Q: Which surface of the target does this binder cover?

A: A mostly helical patch on large ribosomal subunit protein uL13 from Clostridium novyi, where nonpolar side chains lie among lysines and arginines. The 69-residue minibinder lays two helices across it.

Q: Here is the target sequence: MKSYLAKENEVQRKWYVIDVEGKPLGRAASQVATILRGKNKPTYTPNVDTGDYVIILNAEKVALTGKKLDQKMLRHHSLYPGGLKEISYKKALESKPEFVFQEAVRRMLPQGPLGRKMLKKLKVYRGSEHNQEAQKPEVLELRY

And here is the starting binder: DEEEEEILELILFEMEVILRILRYMIAEAESGGDYSEEEYEELKEEYREIMEEYREAMMRLMALRAARQ

Here is the predicted structure of the unmutated complex.
Amino acid sequence: MKSYLAKENEVQRKWYVIDVEGKPLGRAASQVATILRGKNKPTYTPNVDTGDYVIILNAEKVALTGKKLDQKMLRHHSLYPGGLKEISYKKALESKPEFVFQEAVRRMLPQGPLGRKMLKKLKVYRGSEHNQEAQKPEVLELRY
Amino acid sequence: DEEEEEILELILFEMEVILRILRYMIAEAESGGDYSEEEYEELKEEYREIMEEYREAMMRLMALRAARQ
């Protein structure tokens, strides 16, 4: 056999808890998407959901990349692209922070039914508490 | 260089996310949600302005990618 082909009913899934306070949205979403897709696992199979469950804490406090761009763009005479998005993001994070993070992750998952199945394993919480204690989730620190 | 390209990709990603969220909020306002007339007009203007910035940033990214080939 050149590769392992996982069957969905044989997949063992873990639960992870990730605190995203102060983390750049795109980088956090990318790492979360990798876990949801199962690409970090040796049993990864492209047309089967082999991923794990992810719990996100403090979604309302996720950061944006725009501050780093200000430092890099100073020498180009260009207006800061996306300055208006910071205002819009502030409003969105105050009202629907779970949706913001969920949408960021969704954009990094496959289109169609497989991606929707992967997204269902994501549980986003605006604050620091979740209600998945029965799953005995493992704390995971995002990498920078 | 590659770092400028990477930063633009991150900014474009963030713009894509917020544009989708604005579309959702605009749809809410149009279906009778709790939005004042002023809030609704502000949402539409925000969407239009960010879409213009998105187009400009995307063109800049495409130019950077072409220059690297």

What evidence is there for binding?

A: The structures and outcomes are all predictions, with no measured affinity behind them. Each mutant is made from, and compared with, the best design so far, called the template.

Q: What does I18V do in the binder's first helix?

A: I18 rests against target S88 and Y89. The mutant is predicted to bind more weakly and has no reliable pose. Valine is one carbon smaller, so it probably fills that space less well.

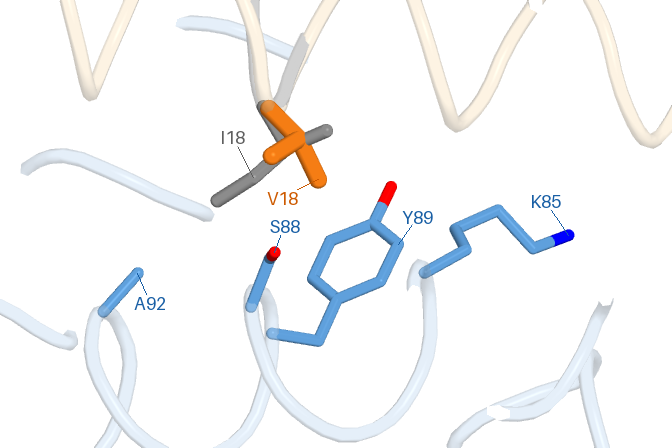
Binder I18V beside target K85, S88, Y89 and A92, with the old side chain gray, the new one orange and target residues blue. Here and below, any dashes link polar atoms that lie close in one sampled model; the text counts only contacts that most of the models share.

Q: And F13M?

A: F13 lies on target G26, A104 and M108. With methionine the modelled interface deteriorates, and the binder's placement becomes uncertain. A flexible chain may cover this patch less well than a broad ring.

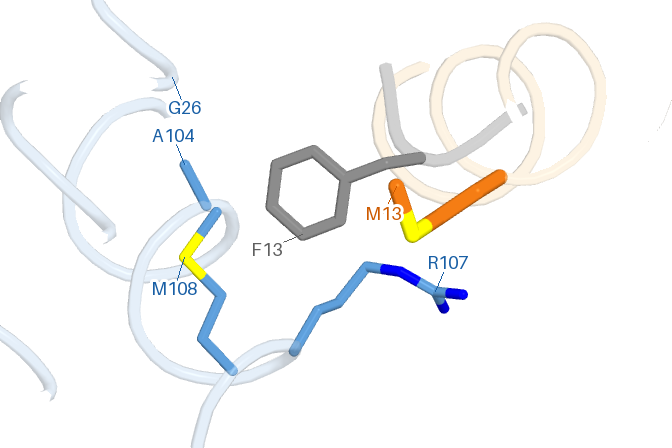
Binder F13M near target G26, A104, R107 and M108.

Q: What about E16Q?

A: E16 packs against target R107 and forms a salt bridge with it. Predicted binding is about the same, so the template stays. Glutamine keeps the packing and hydrogen-bonds to R107, which may make up for the lost charge pair.

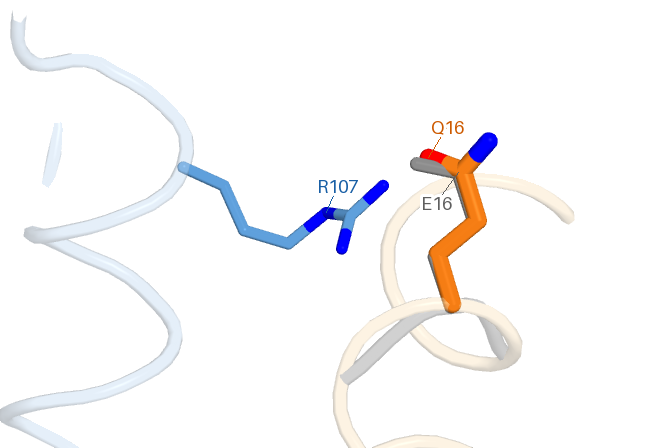
Binder E16Q beside target R107.

Q: How does Y24H fare?

A: Y24 contacts target K96 and F99. The modelled interface improves, and this mutant becomes the template. Histidine keeps the F99 contact, while farther away binder E3 and E4 gain target H76, I11 gains target M73, and some other contacts lapse. A smaller ring may let the helix settle differently.

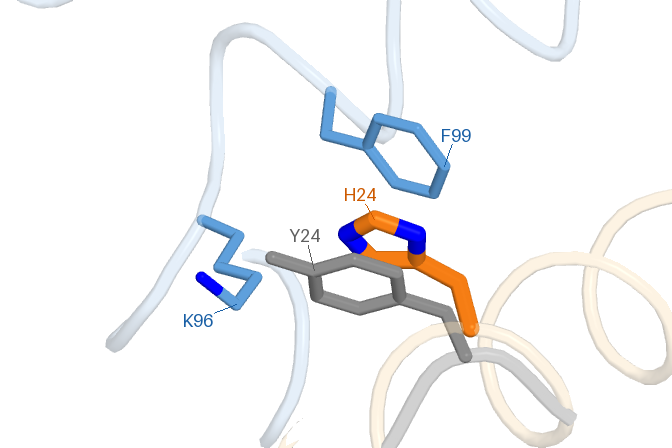
Binder Y24H with target K96 and F99.

Q: What happens with I21T?

A: In this template I21 touches target F99, V100 and E103. The mutant is predicted to bind more tightly and is carried forward. The pose shifts: threonine meets target A92, K96, F99 and V100, and binder E14 gains a hydrogen bond to the backbone of target T65. The smaller side chain plausibly allows a better seating.

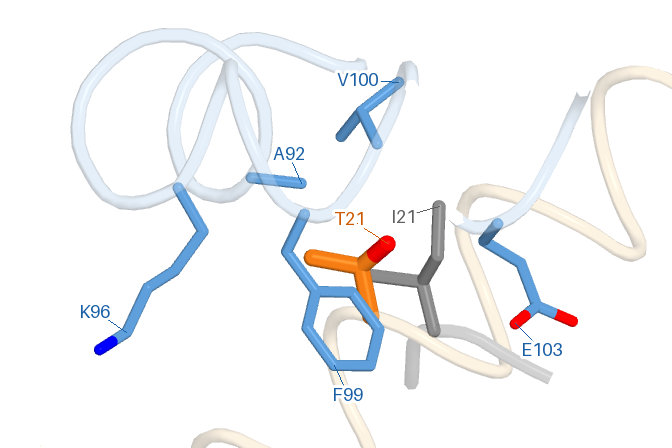
Binder I21T among target A92, K96, F99, V100 and E103.

Q: And H24D?

A: H24 leans on target F99. This substitution is expected to hurt badly, and no dependable pose emerges. Tyrosine and histidine both offer F99 a ring, which a short, charged aspartate probably cannot replace.

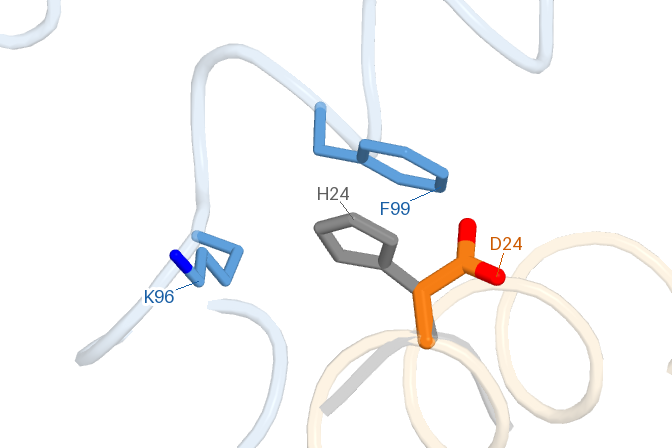
Binder H24D laid onto the template's pose, near target K96 and F99.

Q: What does V17R do?

A: V17 sits among target L25, V100, E103 and A104. The modelled interface deteriorates sharply, leaving the binder without a clear position. Arginine is probably too long and too polar for this largely nonpolar hollow.

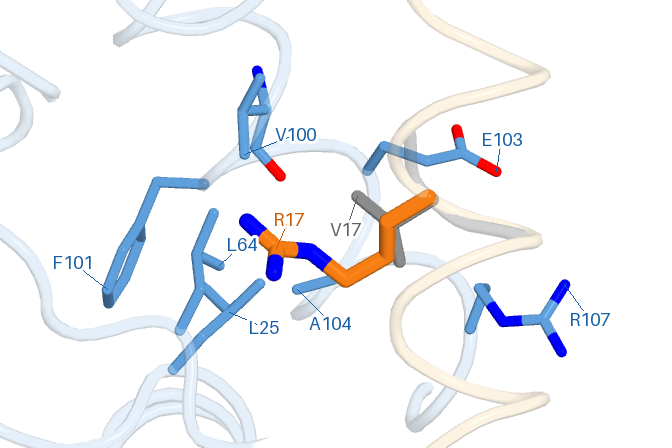
Binder V17R laid onto the template's pose, among target L25, V100, E103 and A104.

Q: What about L43V, in the second helix?

A: L43 packs against target K91. Much weaker binding is predicted, with no trustworthy placement. Valine has less reach and favors helices less than leucine, and either could matter, though that contact alone hardly explains so large an effect.

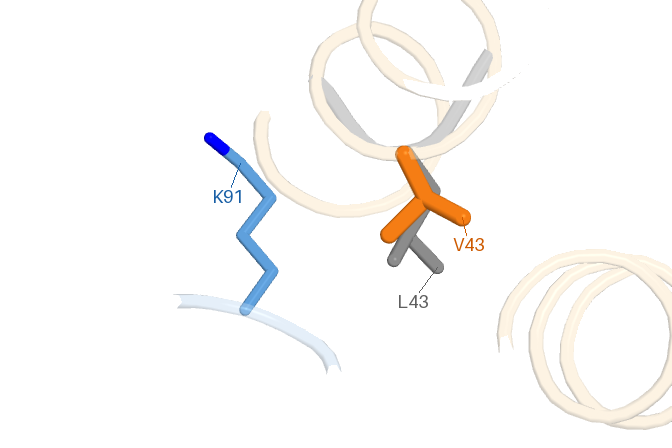
Binder L43V laid onto the template's pose, beside target K91.

Q: How do F13Y and E46V do together?

A: F13 covers target G26, A104, R107 and M108, while E46 touches target K91. The pair is expected to hurt greatly, and the pose is unresolved. The added hydroxyl may be awkward to bury, or valine may weaken the second helix. This mutant cannot separate the two.

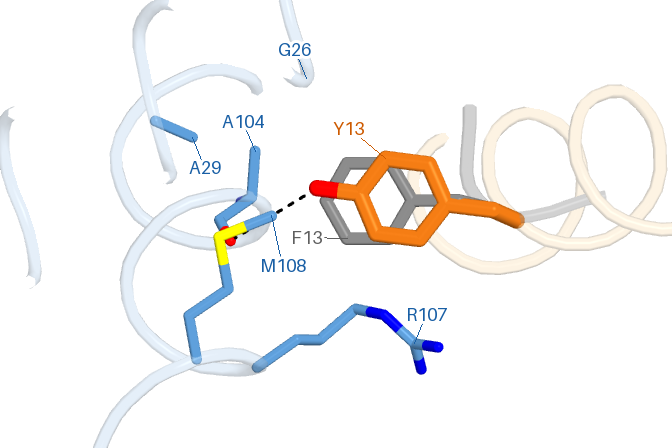
Binder F13Y near target G26, A104, R107 and M108.

Q: And E14S with I18T?

A: E14 contacts target L64 and hydrogen-bonds to T65 and the backbone of T65 and G66. Binder I18 meets target Y89, A92 and V100. This mutant is predicted to bind far more weakly and cannot be placed reliably. Serine is likely too short to reach the loop, and threonine offers less nonpolar surface, but their shares of the loss are unknown.

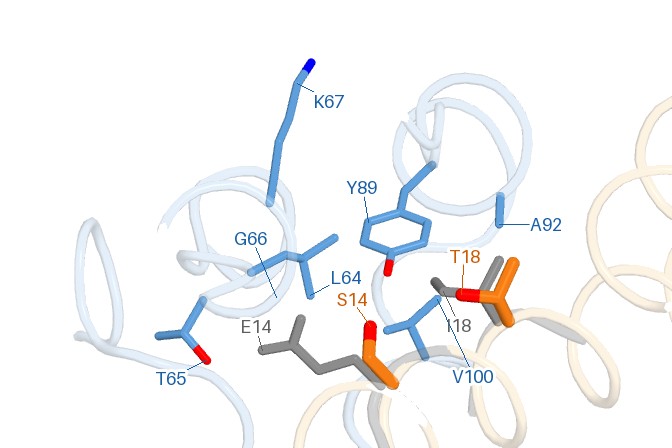
Binder E14S and I18T laid onto the template's pose, near target L64, T65, G66, Y89, A92 and V100.

Q: What comes of E4H?

A: E4 only grazes target L79. The modelled interface is about as good as before, and the template is kept. Histidine rests more fully on L79 and binder I7 gains target L69, but these contacts at the edge seem to add little.

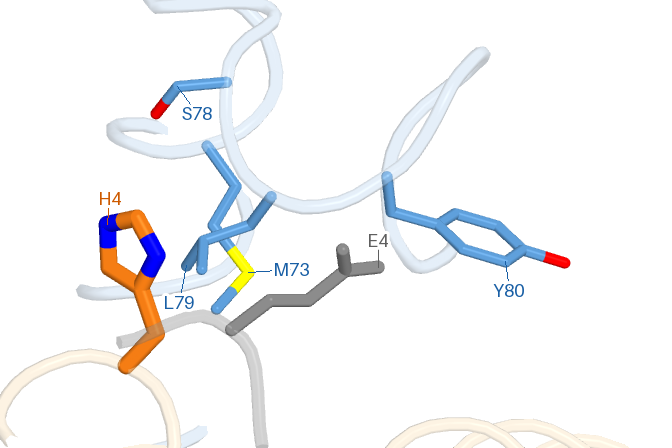
Binder E4H near target M73, S78, L79 and Y80.

Q: What about T21I with R60I?

A: T21 nestles among target A92, K96, F99 and V100, whereas R60 has no lasting target contact. The modelled interface deteriorates severely, with no convincing pose. Restoring isoleucine reverses an earlier gain, which makes it a suspect, but R60I may contribute too.

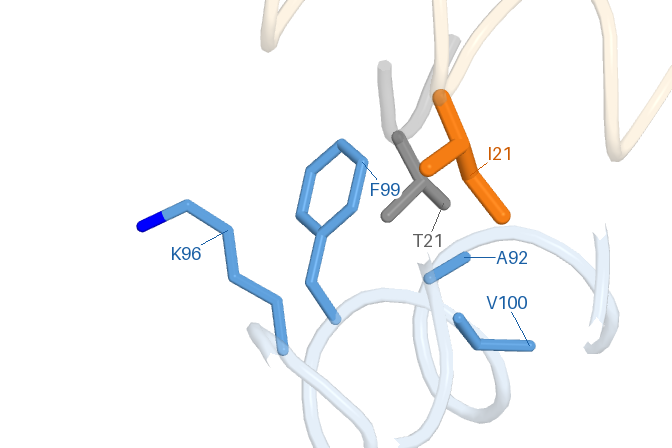
Binder T21I among target A92, K96, F99 and V100.

Q: How does M25E fare?

A: M25 lies against target S95 and K96. Glutamate is expected to hurt a great deal, and the binder finds no settled position. Despite the nearby lysine, a negative charge apparently cannot replace methionine's nonpolar packing.

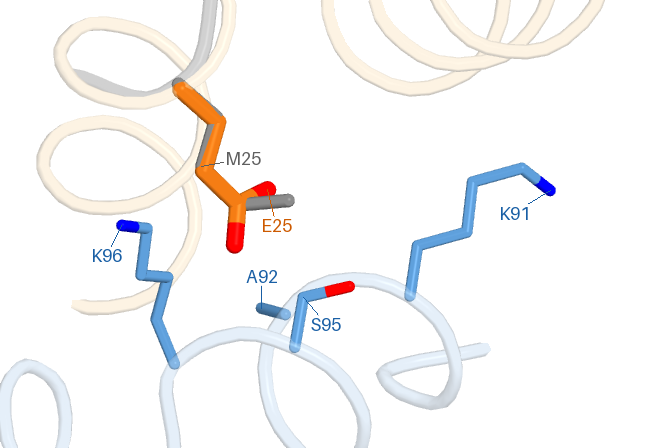
Binder M25E laid onto the template's pose, near target K91, A92, S95 and K96.

Q: And the opposite charge, M25K?

A: It replaces the same methionine on target S95 and K96. Predicted binding is again far weaker, and the pose is uncertain. Since both charges fare badly, the position probably needs an uncharged, greasy side chain.

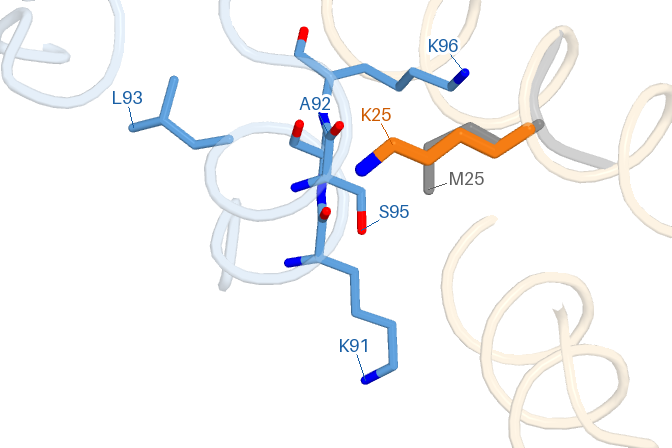
Binder M25K laid onto the template's pose, near target K91, A92, S95 and K96.

Q: What do E3D and E56M do?

A: Neither glutamate touches the target consistently in this template. The modelled interface improves, so both substitutions are kept. D3 still has no steady partner, and M56 just brushes target Y80. Elsewhere, binder E6 gains a salt bridge to target R27, and I7 gains target L69. The benefit may be indirect, and the contacts do not show which substitution supplies it.

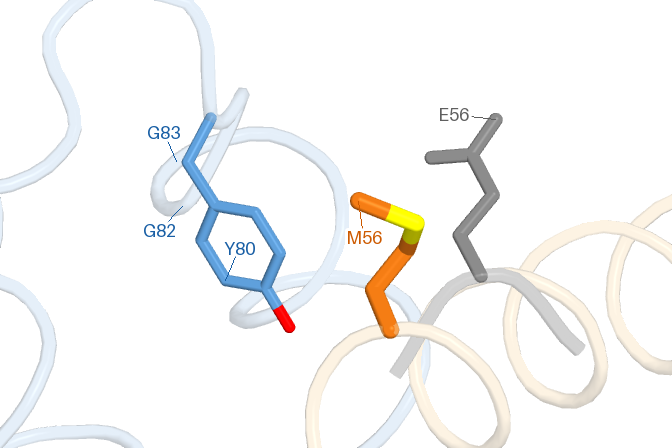
Binder E56M near target Y80, G82 and G83.

Q: What about E6Q with F13I?

A: E6 makes that bridge to target R27, and F13 spans target G26, A104, R107 and M108. The mutant is predicted to bind more weakly. Q6 has no regular contact, and I13 retains only R107. Either loss could be responsible, though the earlier F13M result also suggests that the ring matters.

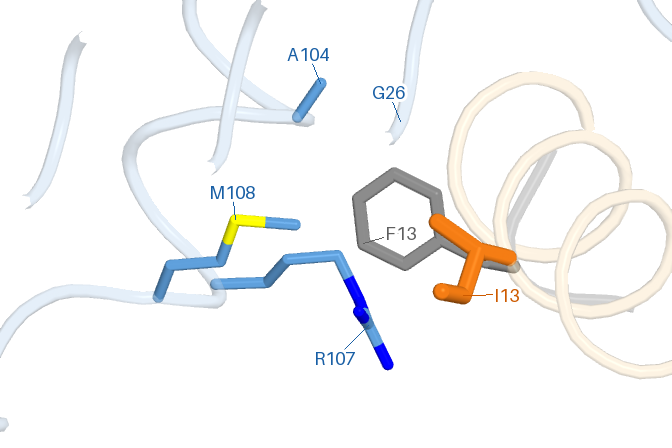
Binder F13I near target G26, A104, R107 and M108.

Q: And E46L with E53Y?

A: E46 touches target S88 and forms a salt bridge with K91, while E53 skims target K85. Tighter binding is predicted, and the mutant becomes the template. L46 packs against K91, and Y53 against target Y80. Binder E14 gains a salt bridge to target K85 but loses its hydrogen bond to G66, and binder E6 loses its bridge. Added nonpolar packing may outweigh the losses, though neither substitution can be credited alone.

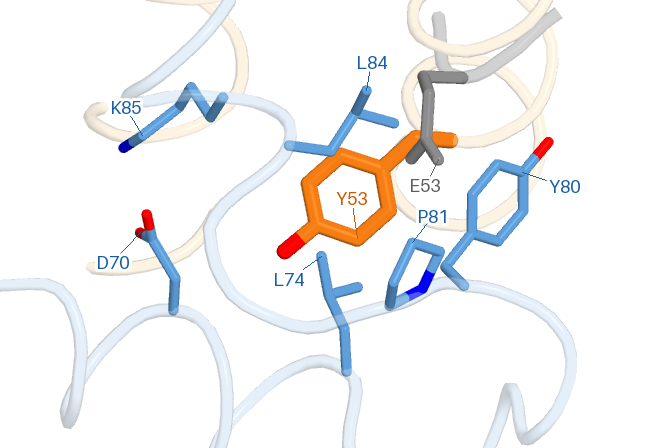
Binder E53Y near target Y80, P81, L84 and K85.

Q: What does E39D do?

A: E39 makes only glancing contact with target K91. Predicted binding is essentially unchanged, so the template keeps glutamate. Aspartate forms a salt bridge with K91, perhaps too exposed to water to add much.

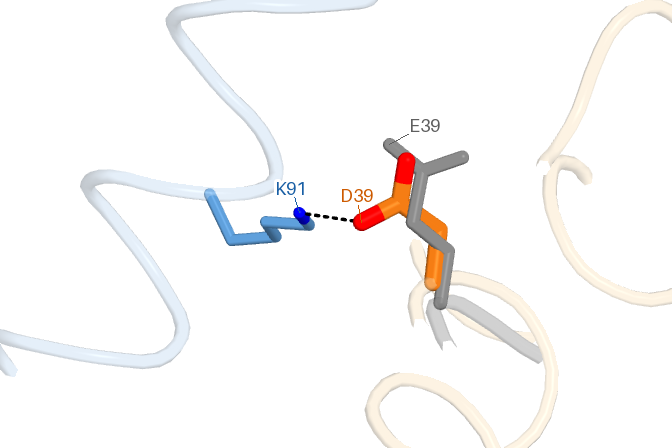
Binder E39D beside target K91.

Q: And E39H?

A: It starts from the same light contact with target K91. Here the modelled interface deteriorates greatly. Histidine has no stable partner, binder V17 loses target L25, and binder H24 loses target K96. An acid near K91 may help orient the binder, although the local contacts do not account for the size of the drop.

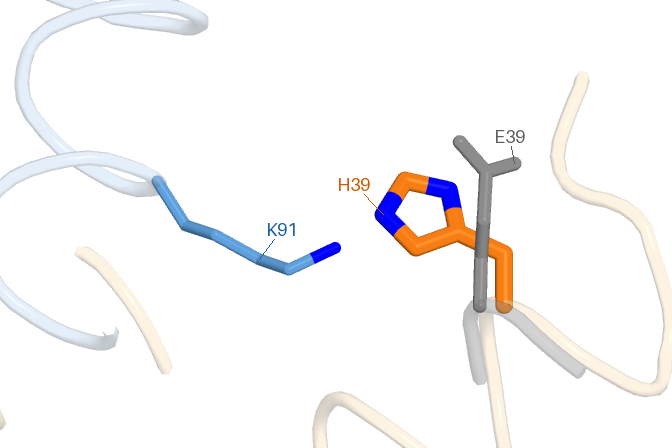
Binder E39H beside target K91.

Q: Which design is best overall?

A: The template carrying E3D, I21T, Y24H, E46L, E53Y and E56M. It is predicted to bind far more tightly than the starting design, and its interface is modelled with confidence. Its sequence is: DEDEEEILELILFEMEVILRTLRHMIAEAESGGDYSEEEYEELKELYREIMEYYRMAMMRLMALRAARQ

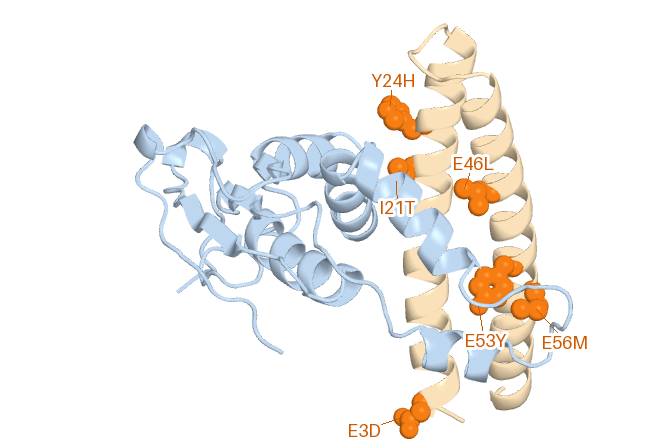
The final complex, with the target pale blue, the binder pale orange and side chains that differ from the start as orange spheres.

Q: So what does this target want from a binder?

A: The predictions favor a closely fitted, mostly nonpolar face on the first helix. That means a phenylalanine ring at binder position 13 over target G26, A104 and M108, a small nonpolar residue at 17, and isoleucine's bulk at 18 against target Y89. Further along, they favor compact threonine at 21, histidine at 24 against target F99, and uncharged methionine at 25.

Polar contacts flank that face. Binder E14 reaches target T65 and K85, though it is never changed alone, and either glutamate or glutamine at 16 suits target R107. On the second helix, the predictions favor leucine at 43, an acid at 39, and L46 together with Y53, against target K91 and Y80 respectively.

They argue against arginine at 17, aspartate at 24, either charge at 25, histidine at 39, shortening 18 or 43 to valine, and giving up the ring at 13. An extra contact or salt bridge at the rim is not in itself expected to help.